Student: The target is gas vesicle protein K from a Chloroflexota bacterium: MTTSDATKIELELREEIARLRSLLPERIDLAPEDIERGLAGLVLTLVEFLRQVLERQAIRRMEGDTLTDEEVERVGVALMRLEQKIGEIAEQFGLDHDDIQLRIAAAS

The starting design is an 82-residue minibinder: MNAKDIRSLVKFFYTLVRKNIKDPEVRKRFLRKIGDFFQELIELISEIAEVFPGDPDVKVLLRFFRFFKRNFEELVEEEEEE

The two are predicted to dock like this:
């Protein structure tokens, strides 16, 4: 059982969660029409961070050359669909997908 | 990440939602949208997990989303009892 990579991802998750908690009370928009957008933005920031972690791990695994061409294609399509779904939900709440990525960069 | 950390994060987020969205019907609608989003994410991440069976990194992520969703639904269900 290899616990090294899993331990590193768990540490990254813990750090990101702590960072989000430190930002959330000060960054919540109190305007009524913006409240849902602000709360959704916090969720999407966490989810986009996790998507980037997943993408990084998937790329590492594909570079290890243990997958068939079809498996590489399936992973690529699934990652693309995940990014697209995040963008769709962001649009439903009036957020731009690029705005979510800027939030993650600033929080790093 | 252990279950205690995830439950704490879910409770923190839920507390913010209750604090900032006072209308129960608006709040229920918002929480449902978030829950549906998490279900769709779990399905997509599960598809990736099928390519990497037994991958501990993907398992950690999938476990996180499943446990988050379960705890989130429990808190939403408690609100509906109010």
């Amino acid at each position: 059982m290899t616990t090294s990579d899993a331990t590193k991802i768990e540490l990254e998750l813990r750090e990101e969660i702590a960072r989000l908690r430190s930002l959330l009370p000060e960054r919540i928009d109190l305007a009524p029409e913006d409240i849902e957008r602000g709360l959704a933005g916090l969720v999407l920031t966490l989810v986009e961070f996790l998507r980037q972690v997943l993408e990084r791990q998937a790329i590492r695994r594909m570079e290890g050359d243990t997958l068939t061409d079809e498996e590489v294609e399936r992973v690529g399509v699934a990652l693309m669909r995940l990014e697209q779904k995040i963008g769709e939900i962001a649009e439903q709440f009036g957020l731009d997908h690029d705005d979510i990525q800027l939030r993650i960069a600033a929080a790093s | 990440m252990n279950a205690k950390d995830i439950r704490s994060l879910v409770k923190f987020f839920y507390t913010l939602v209750r604090k900032n969205i006072k209308d129960p019907e608006v709040r229920k609608r918002f929480l449902r949208k978030i829950g549906d989003f998490f279900q769709e994410l779990i399905e997509l991440i599960s598809e990736i997990a099928e390519v990497f069976p037994g991958d501990p990194d993907v398992k950690v992520l999938l476990r996180f989303f499943r446990f988050f969703k379960r705890n989130f639904e429990e808190l939403v269900e408690e609100e509906e009892e109010e």

Where do they meet?

Tutor: The binder's three helices lie against a mostly helical, hydrophobic surface that includes target Leu39, Val43, Val47 and Leu54, bordered by charged residues such as Arg61 and Lys85. Every structure and binding outcome here is a computer prediction, not a measurement.

Student: What happens with the binder substitutions Leu9→His, Phe13→Leu and Val26→Ile?

Tutor: They are predicted to impair binding, so the start remains the running best. In helix 1, His9 keeps target Ile17 and adds a hydrogen bond to Arg21, but Leu13 loses the phenyl ring's contacts with target Leu39 and Val43. Position 26 stays marginal. The lost hydrophobic packing is a plausible cause.

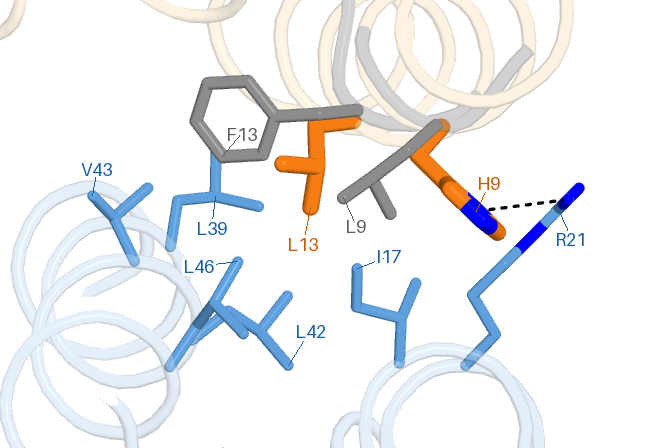
Leu9→His and Phe13→Leu, with old side chains gray, new ones orange, and target residues including Ile17, Arg21, Leu39 and Val43 blue. Throughout, dashed lines are the polar contacts of just the one model drawn; only those that persist from model to model count as bonds in the text.

Student: And Ile21→Thr with Glu40→Lys?

Tutor: This pair is predicted to impair binding too. The binder's loop residue 21 loses target Leu39 and only grazes Ile35. In helix 2, Lys40 replaces a salt bridge to target Lys85 with a meeting of like charges. Either could be responsible.

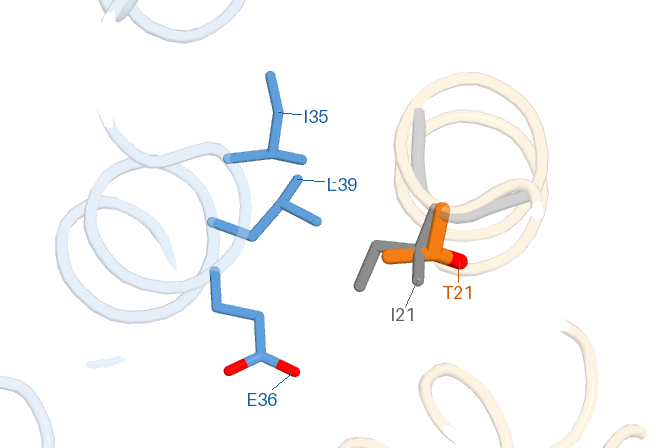
Ile21→Thr beside target Ile35, Glu36 and Leu39.

Student: What about Val26→Ile, Phe30→Ile and Phe65→Ile?

Tutor: Predicted binding is about the same, and they are not kept. In helix 2, Ile30 gives up target Leu39, Ala40 and Phe93 while reaching Pro32. Ile65 still meets target Leu50, and Ile26 remains peripheral. A new salt bridge from binder Lys33 to target Glu36 may offset the losses.

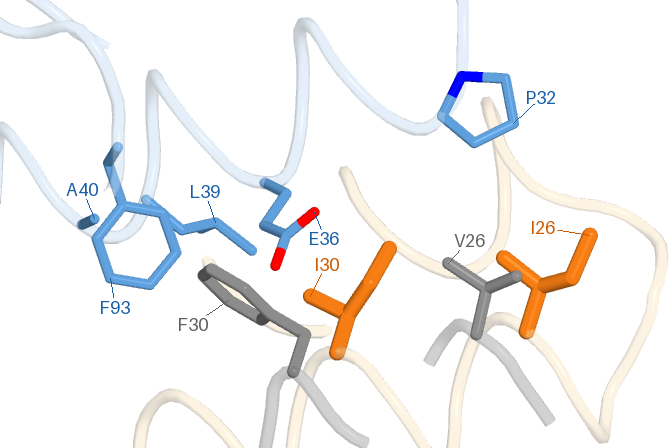
Phe30→Ile and Val26→Ile near target Pro32, Glu36, Leu39 and Phe93.

Student: How do Ser8→Trp and Val51→His fare?

Tutor: They are predicted to impair binding. Ser8 normally hydrogen-bonds to target Arg21, and Val51 nestles among target Leu67, Glu71, Arg74 and Val75. Larger rings might fit poorly, but the variant cannot be placed reliably, so its contacts are unknown.

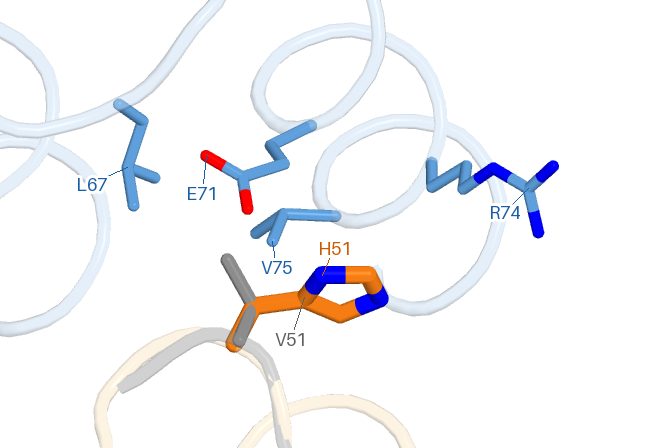
Val51→His with target Leu67, Glu71, Arg74 and Val75.

Student: What comes of Val26→Arg and Lys33→Ile?

Tutor: This round is predicted to improve binding and gives a new running best. Where valine only brushes target Glu36, Arg26 forms a salt bridge. Further along helix 2, Ile33 keeps target Phe93 and adds Gln92. Both the charge pairing and a nonpolar neighbour for the aromatic ring make chemical sense, though their contributions cannot be separated.

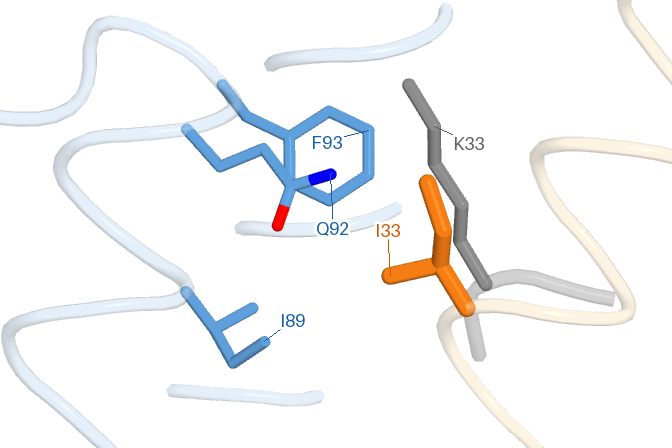
Lys33→Ile beside target Ile89, Gln92 and Phe93.

Student: From there, what about Phe30→Val, Ile48→Arg and Pro56→Asp?

Tutor: They are predicted to impair binding severely, and no dependable arrangement emerges. In the running best, Phe30 covers target Leu39 and Phe93, Ile48 sits against target Leu54, Ala78 and Leu79, and Pro56 is peripheral. Putting arginine's charge among those nonpolar residues is a reasonable suspect.

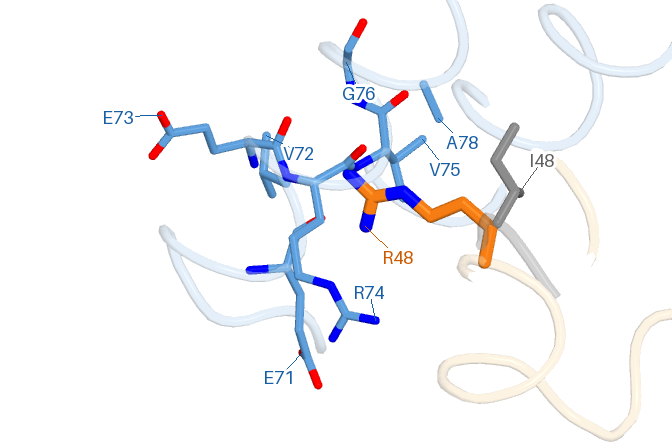
Ile48→Arg, overlaid on the earlier design's pose, near target Arg74, Val75 and Ala78.

Student: And Ile21→Ala with Phe65→Arg?

Tutor: These are also predicted to impair binding greatly, again without a trustworthy structure. Alanine removes most of a side chain that meets target Glu36 and Leu39, while arginine puts charge where helix 3 rests on target Leu50. Both could disrupt hydrophobic packing.

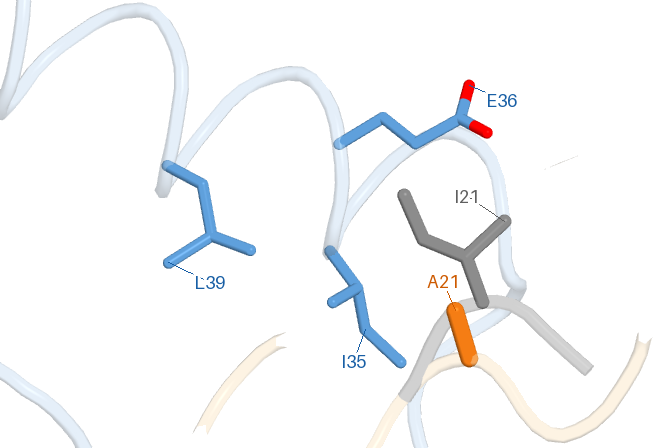
Ile21→Ala with target Ile35, Glu36 and Leu39.

Student: What do Leu9→Trp and Phe52→Met do?

Tutor: Together they are predicted to impair binding. Trp9 finds no partner beyond target Ile17. In the loop after helix 2, Met52 gains target Gln57 but loses Leu67 and Val75, and binder Val51 also loses target Leu67. The phenyl ring seems to cover that patch better.

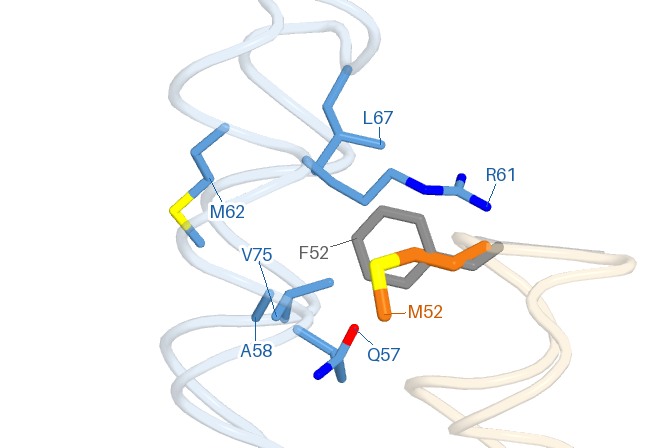
Phe52→Met among target Gln57, Arg61, Leu67 and Val75.

Student: How about Phe37→Ile and Ile48→Phe?

Tutor: That combination is predicted to impair binding. In the middle of helix 2, Ile37 no longer reaches target Val43 and Leu44. Phe48 trades target Ala78 for Ala58 and Val75, while other contacts along the helix disappear. Both replacements are hydrophobic, so shape probably matters too.

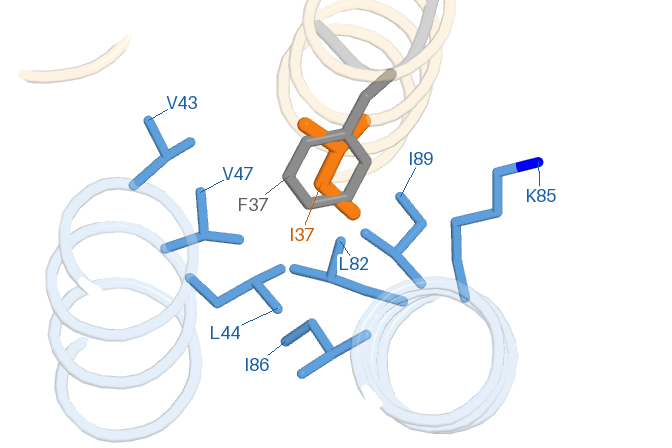
Phe37→Ile among target Val43, Leu44, Val47, Ile86 and Ile89.

Student: And Leu44→Ile with Glu47→Asn?

Tutor: Predicted binding is essentially unchanged, so the running best stands. Ile44 keeps target Arg81 and Leu82 and adds Ala78, while Asn47 loses the salt bridge to target Arg74. That bridge may be dispensable, or the effects may cancel.

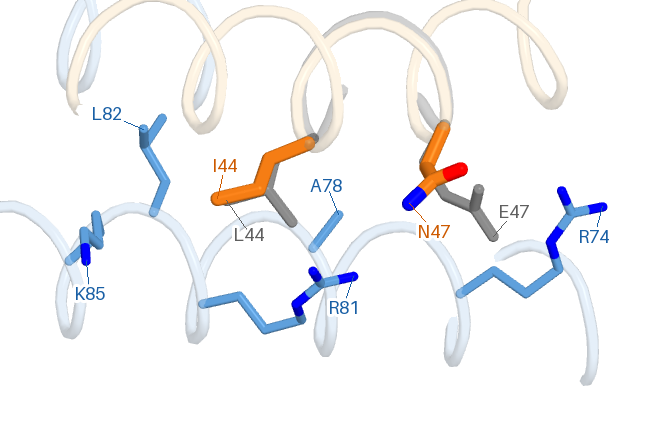
Leu44→Ile and Glu47→Asn near target Arg74, Ala78, Arg81 and Leu82.

Student: What happens with Phe30→Met and Glu47→Gln?

Tutor: They are predicted to impair binding. Met30 keeps its nonpolar partners but loses target Glu36. Target Arg74 loses its salt bridges to both binder position 47 and binder Glu50, which may explain the difference from the previous round, although methionine could contribute.

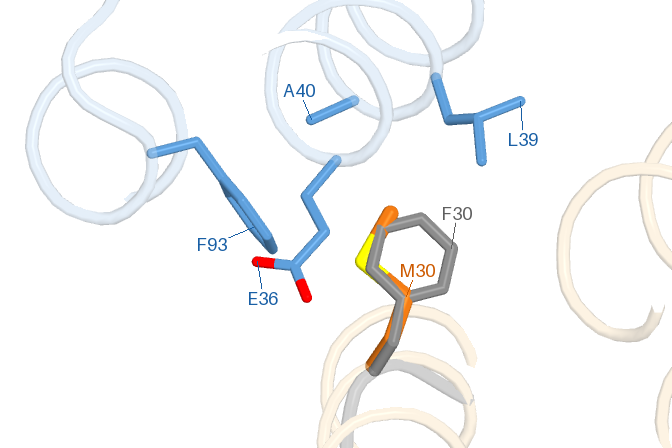
Phe30→Met beside target Glu36, Leu39, Ala40 and Phe93.

Student: What about Ile48→Val and Phe52→Ile?

Tutor: This round is predicted to impair binding. Val48 retains target Leu54 but loses Ala78 and Leu79, and Ile52 keeps only target Arg61. As with methionine, replacing binder Phe52 forfeits its contacts with target Leu67 and Val75, a possible common cause.

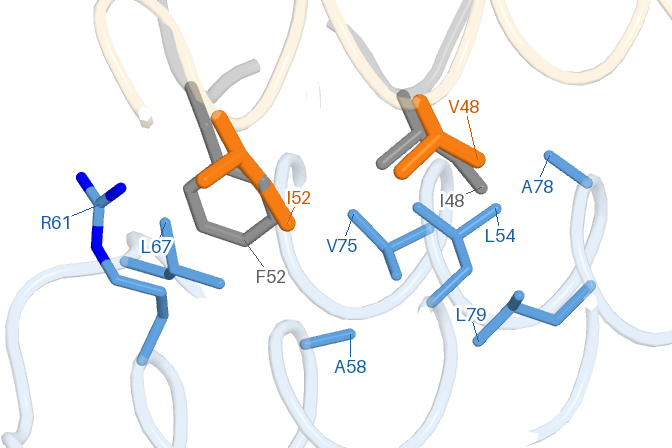
Phe52→Ile and Ile48→Val near target Leu54, Arg61, Leu67 and Val75.

Student: And Met1→Asp with Leu16→Trp?

Tutor: The pair is predicted to impair binding. At the binder's N-terminus, Asp1 loses target Leu13 and a backbone hydrogen bond to target Glu10. In helix 1, Trp16 exchanges target Leu24 for Arg27 and Ile28. The contacts do not reveal which change is costly.

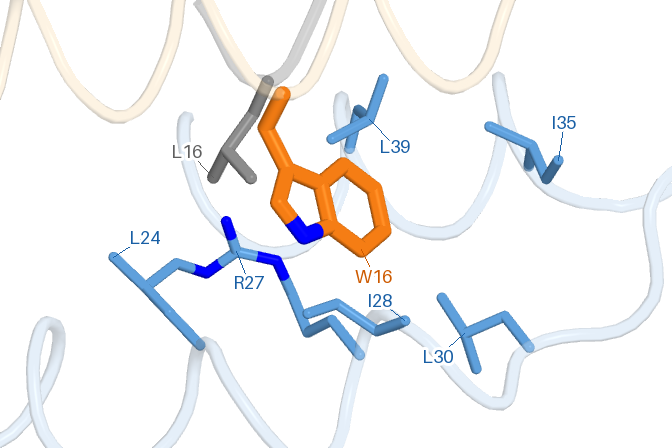
Leu16→Trp among target Leu24, Arg27, Ile28 and Leu39.

Student: How do Phe37→His and Ile48→Val fare?

Tutor: They are predicted to impair binding. His37 keeps target Ile89 and hydrogen-bonds to Gln92, but leaves Val43, Leu44, Val47, Lys85 and Ile86. Val48 loses target Ala78. A polar ring appears to be a poor substitute for phenylalanine between these target helices.

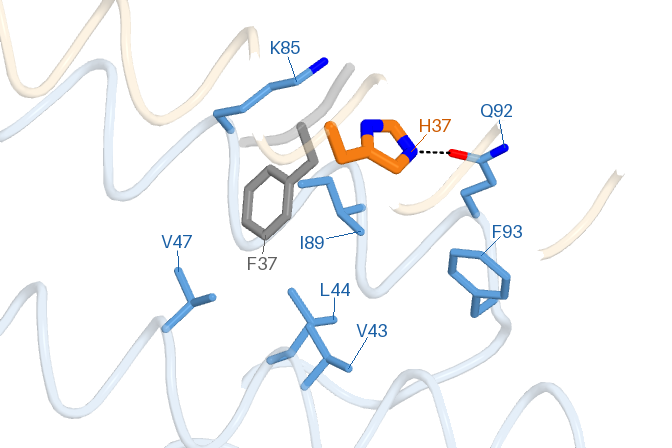
Phe37→His with target Val43, Leu44, Val47, Ile89 and Gln92.

Student: What comes of Met1→Ser, Asp5→Glu and Leu44→Tyr?

Tutor: These are predicted to improve binding, and all three join the running best. Ser1 makes its backbone hydrogen bond to target Arg14 instead of Glu10. Glu5 forms a salt bridge with that arginine, where the shorter Asp5 has no steady partner in the preceding best, and binder Asn2 hydrogen-bonds to it too. Tyr44 retains target Arg81 and Leu82. The polar network is an appealing explanation, but tyrosine may also help.

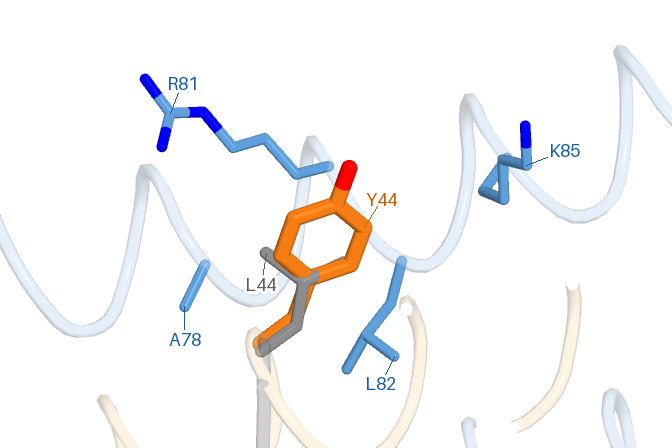
Leu44→Tyr beside target Ala78, Arg81, Leu82 and Lys85.

Student: And Leu16→Phe with Glu50→Lys?

Tutor: Predicted binding holds about level, and neither is carried forward. Phe16 keeps target Leu24 and Leu39 and adds Ile28, while Lys50 loses the salt bridge to target Arg74. Extra packing may balance the lost charge pair.

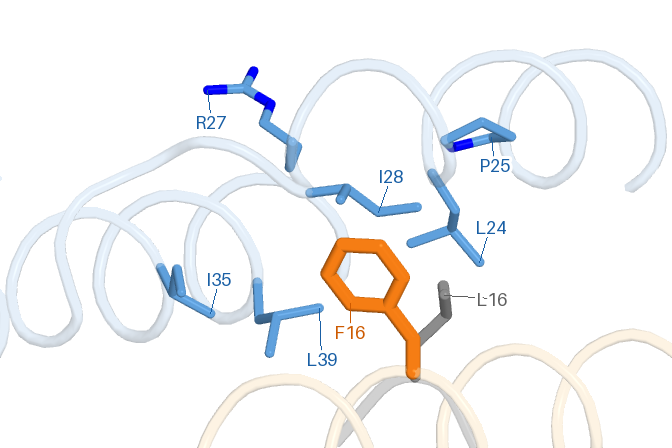
Leu16→Phe among target Leu24, Ile28 and Leu39.

Student: What about Glu40→Asp, Val51→Phe and Asp55→Glu?

Tutor: The trio is predicted to impair binding. Asp40 and Glu55 preserve their salt bridges to target Lys85 and Arg61, respectively. Phe51, however, loses target Leu67, and binder Glu50 parts from target Arg74. The end of helix 2 may have little room for a ring.

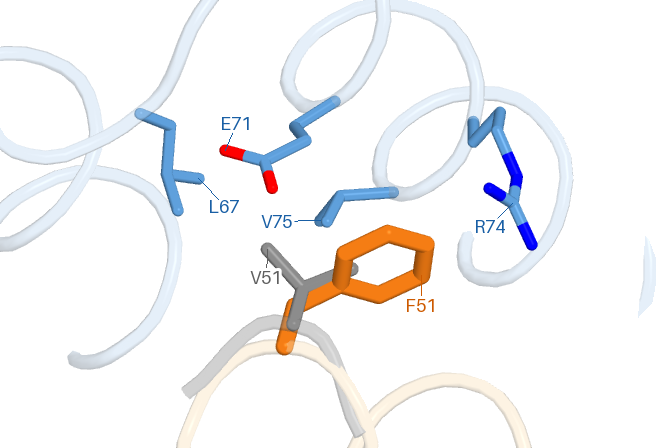
Val51→Phe with target Leu67, Glu71, Arg74 and Val75.

Student: What do Ile48→Val and Phe64→Leu do?

Tutor: They are predicted to improve binding, and the variant becomes the running best. Val48 keeps only target Leu54, while Leu64 in helix 3 keeps target Leu13 but loses Leu46 and Leu50. Those losses do not explain a gain. Among shifts elsewhere, binder Ile6, Phe13 and Leu41 pick up target Leu13, Leu42 and Lys85, respectively, so smaller side chains may let the helices settle differently. Val48 also appears in two unfavorable rounds, suggesting that its companion substitution matters.

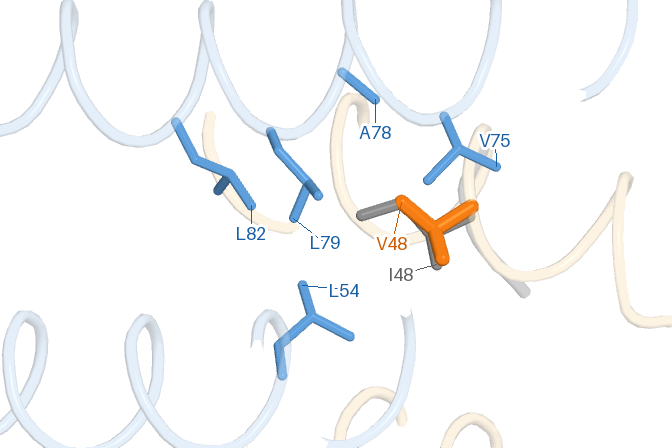
Ile48→Val near target Leu54, Ala78 and Leu79.

Student: And Val17→Ala with Ile21→Leu?

Tutor: Predicted binding hardly changes, so neither is kept. Ala17 largely withdraws from target Leu39, while Leu21 keeps target Ile35 and adds Pro32 and Glu36, perhaps compensating.

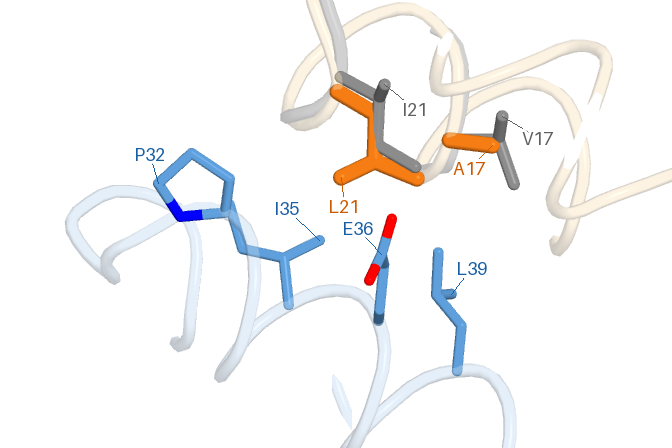
Ile21→Leu and Val17→Ala beside target Pro32, Ile35, Glu36 and Leu39.

Student: Which design is best overall?

Tutor: The one carrying Met1→Ser, Asp5→Glu, Val26→Arg, Lys33→Ile, Leu44→Tyr, Ile48→Val and Phe64→Leu. It is predicted to bind far better than the start, with a confidently modelled interface.

Its sequence is: SNAKEIRSLVKFFYTLVRKNIKDPERRKRFLRIIGDFFQELIEYISEVAEVFPGDPDVKVLLRLFRFFKRNFEELVEEEEEE

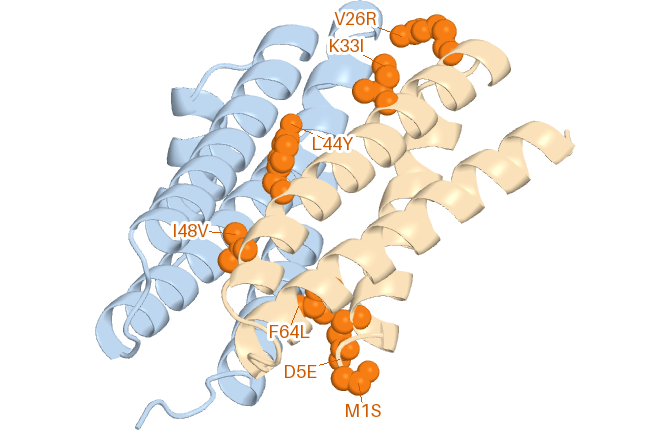
The whole final complex, with the target pale blue, the binder pale orange, and side chains that differ from the start as orange spheres.

Student: So what does this target want from a binder?

Tutor: The predictions favor a broad hydrophobic face edged with complementary charges, though grouped substitutions make each position's role an inference. On the binder, they favor phenylalanine at 37 between the target's helices, at 52 against target Leu67 and Val75, and at 13 against target Leu39 and Val43. Binder position 21 suits isoleucine or leucine, 51 a compact valine, and 33 and 65 nonpolar side chains. Tyrosine fits at 44, and the smaller Val48 and Leu64 work well together.

Around the edge, they favor binder Glu5 facing target Arg14, binder Arg26 facing target Glu36, and acidic partners for target Lys85 and Arg74. They argue against arginine at binder positions 48 and 65, rings at 51, small or polar residues at 21, and giving up the phenyl rings at 13, 37 and 52, even when a new hydrogen bond comes in exchange.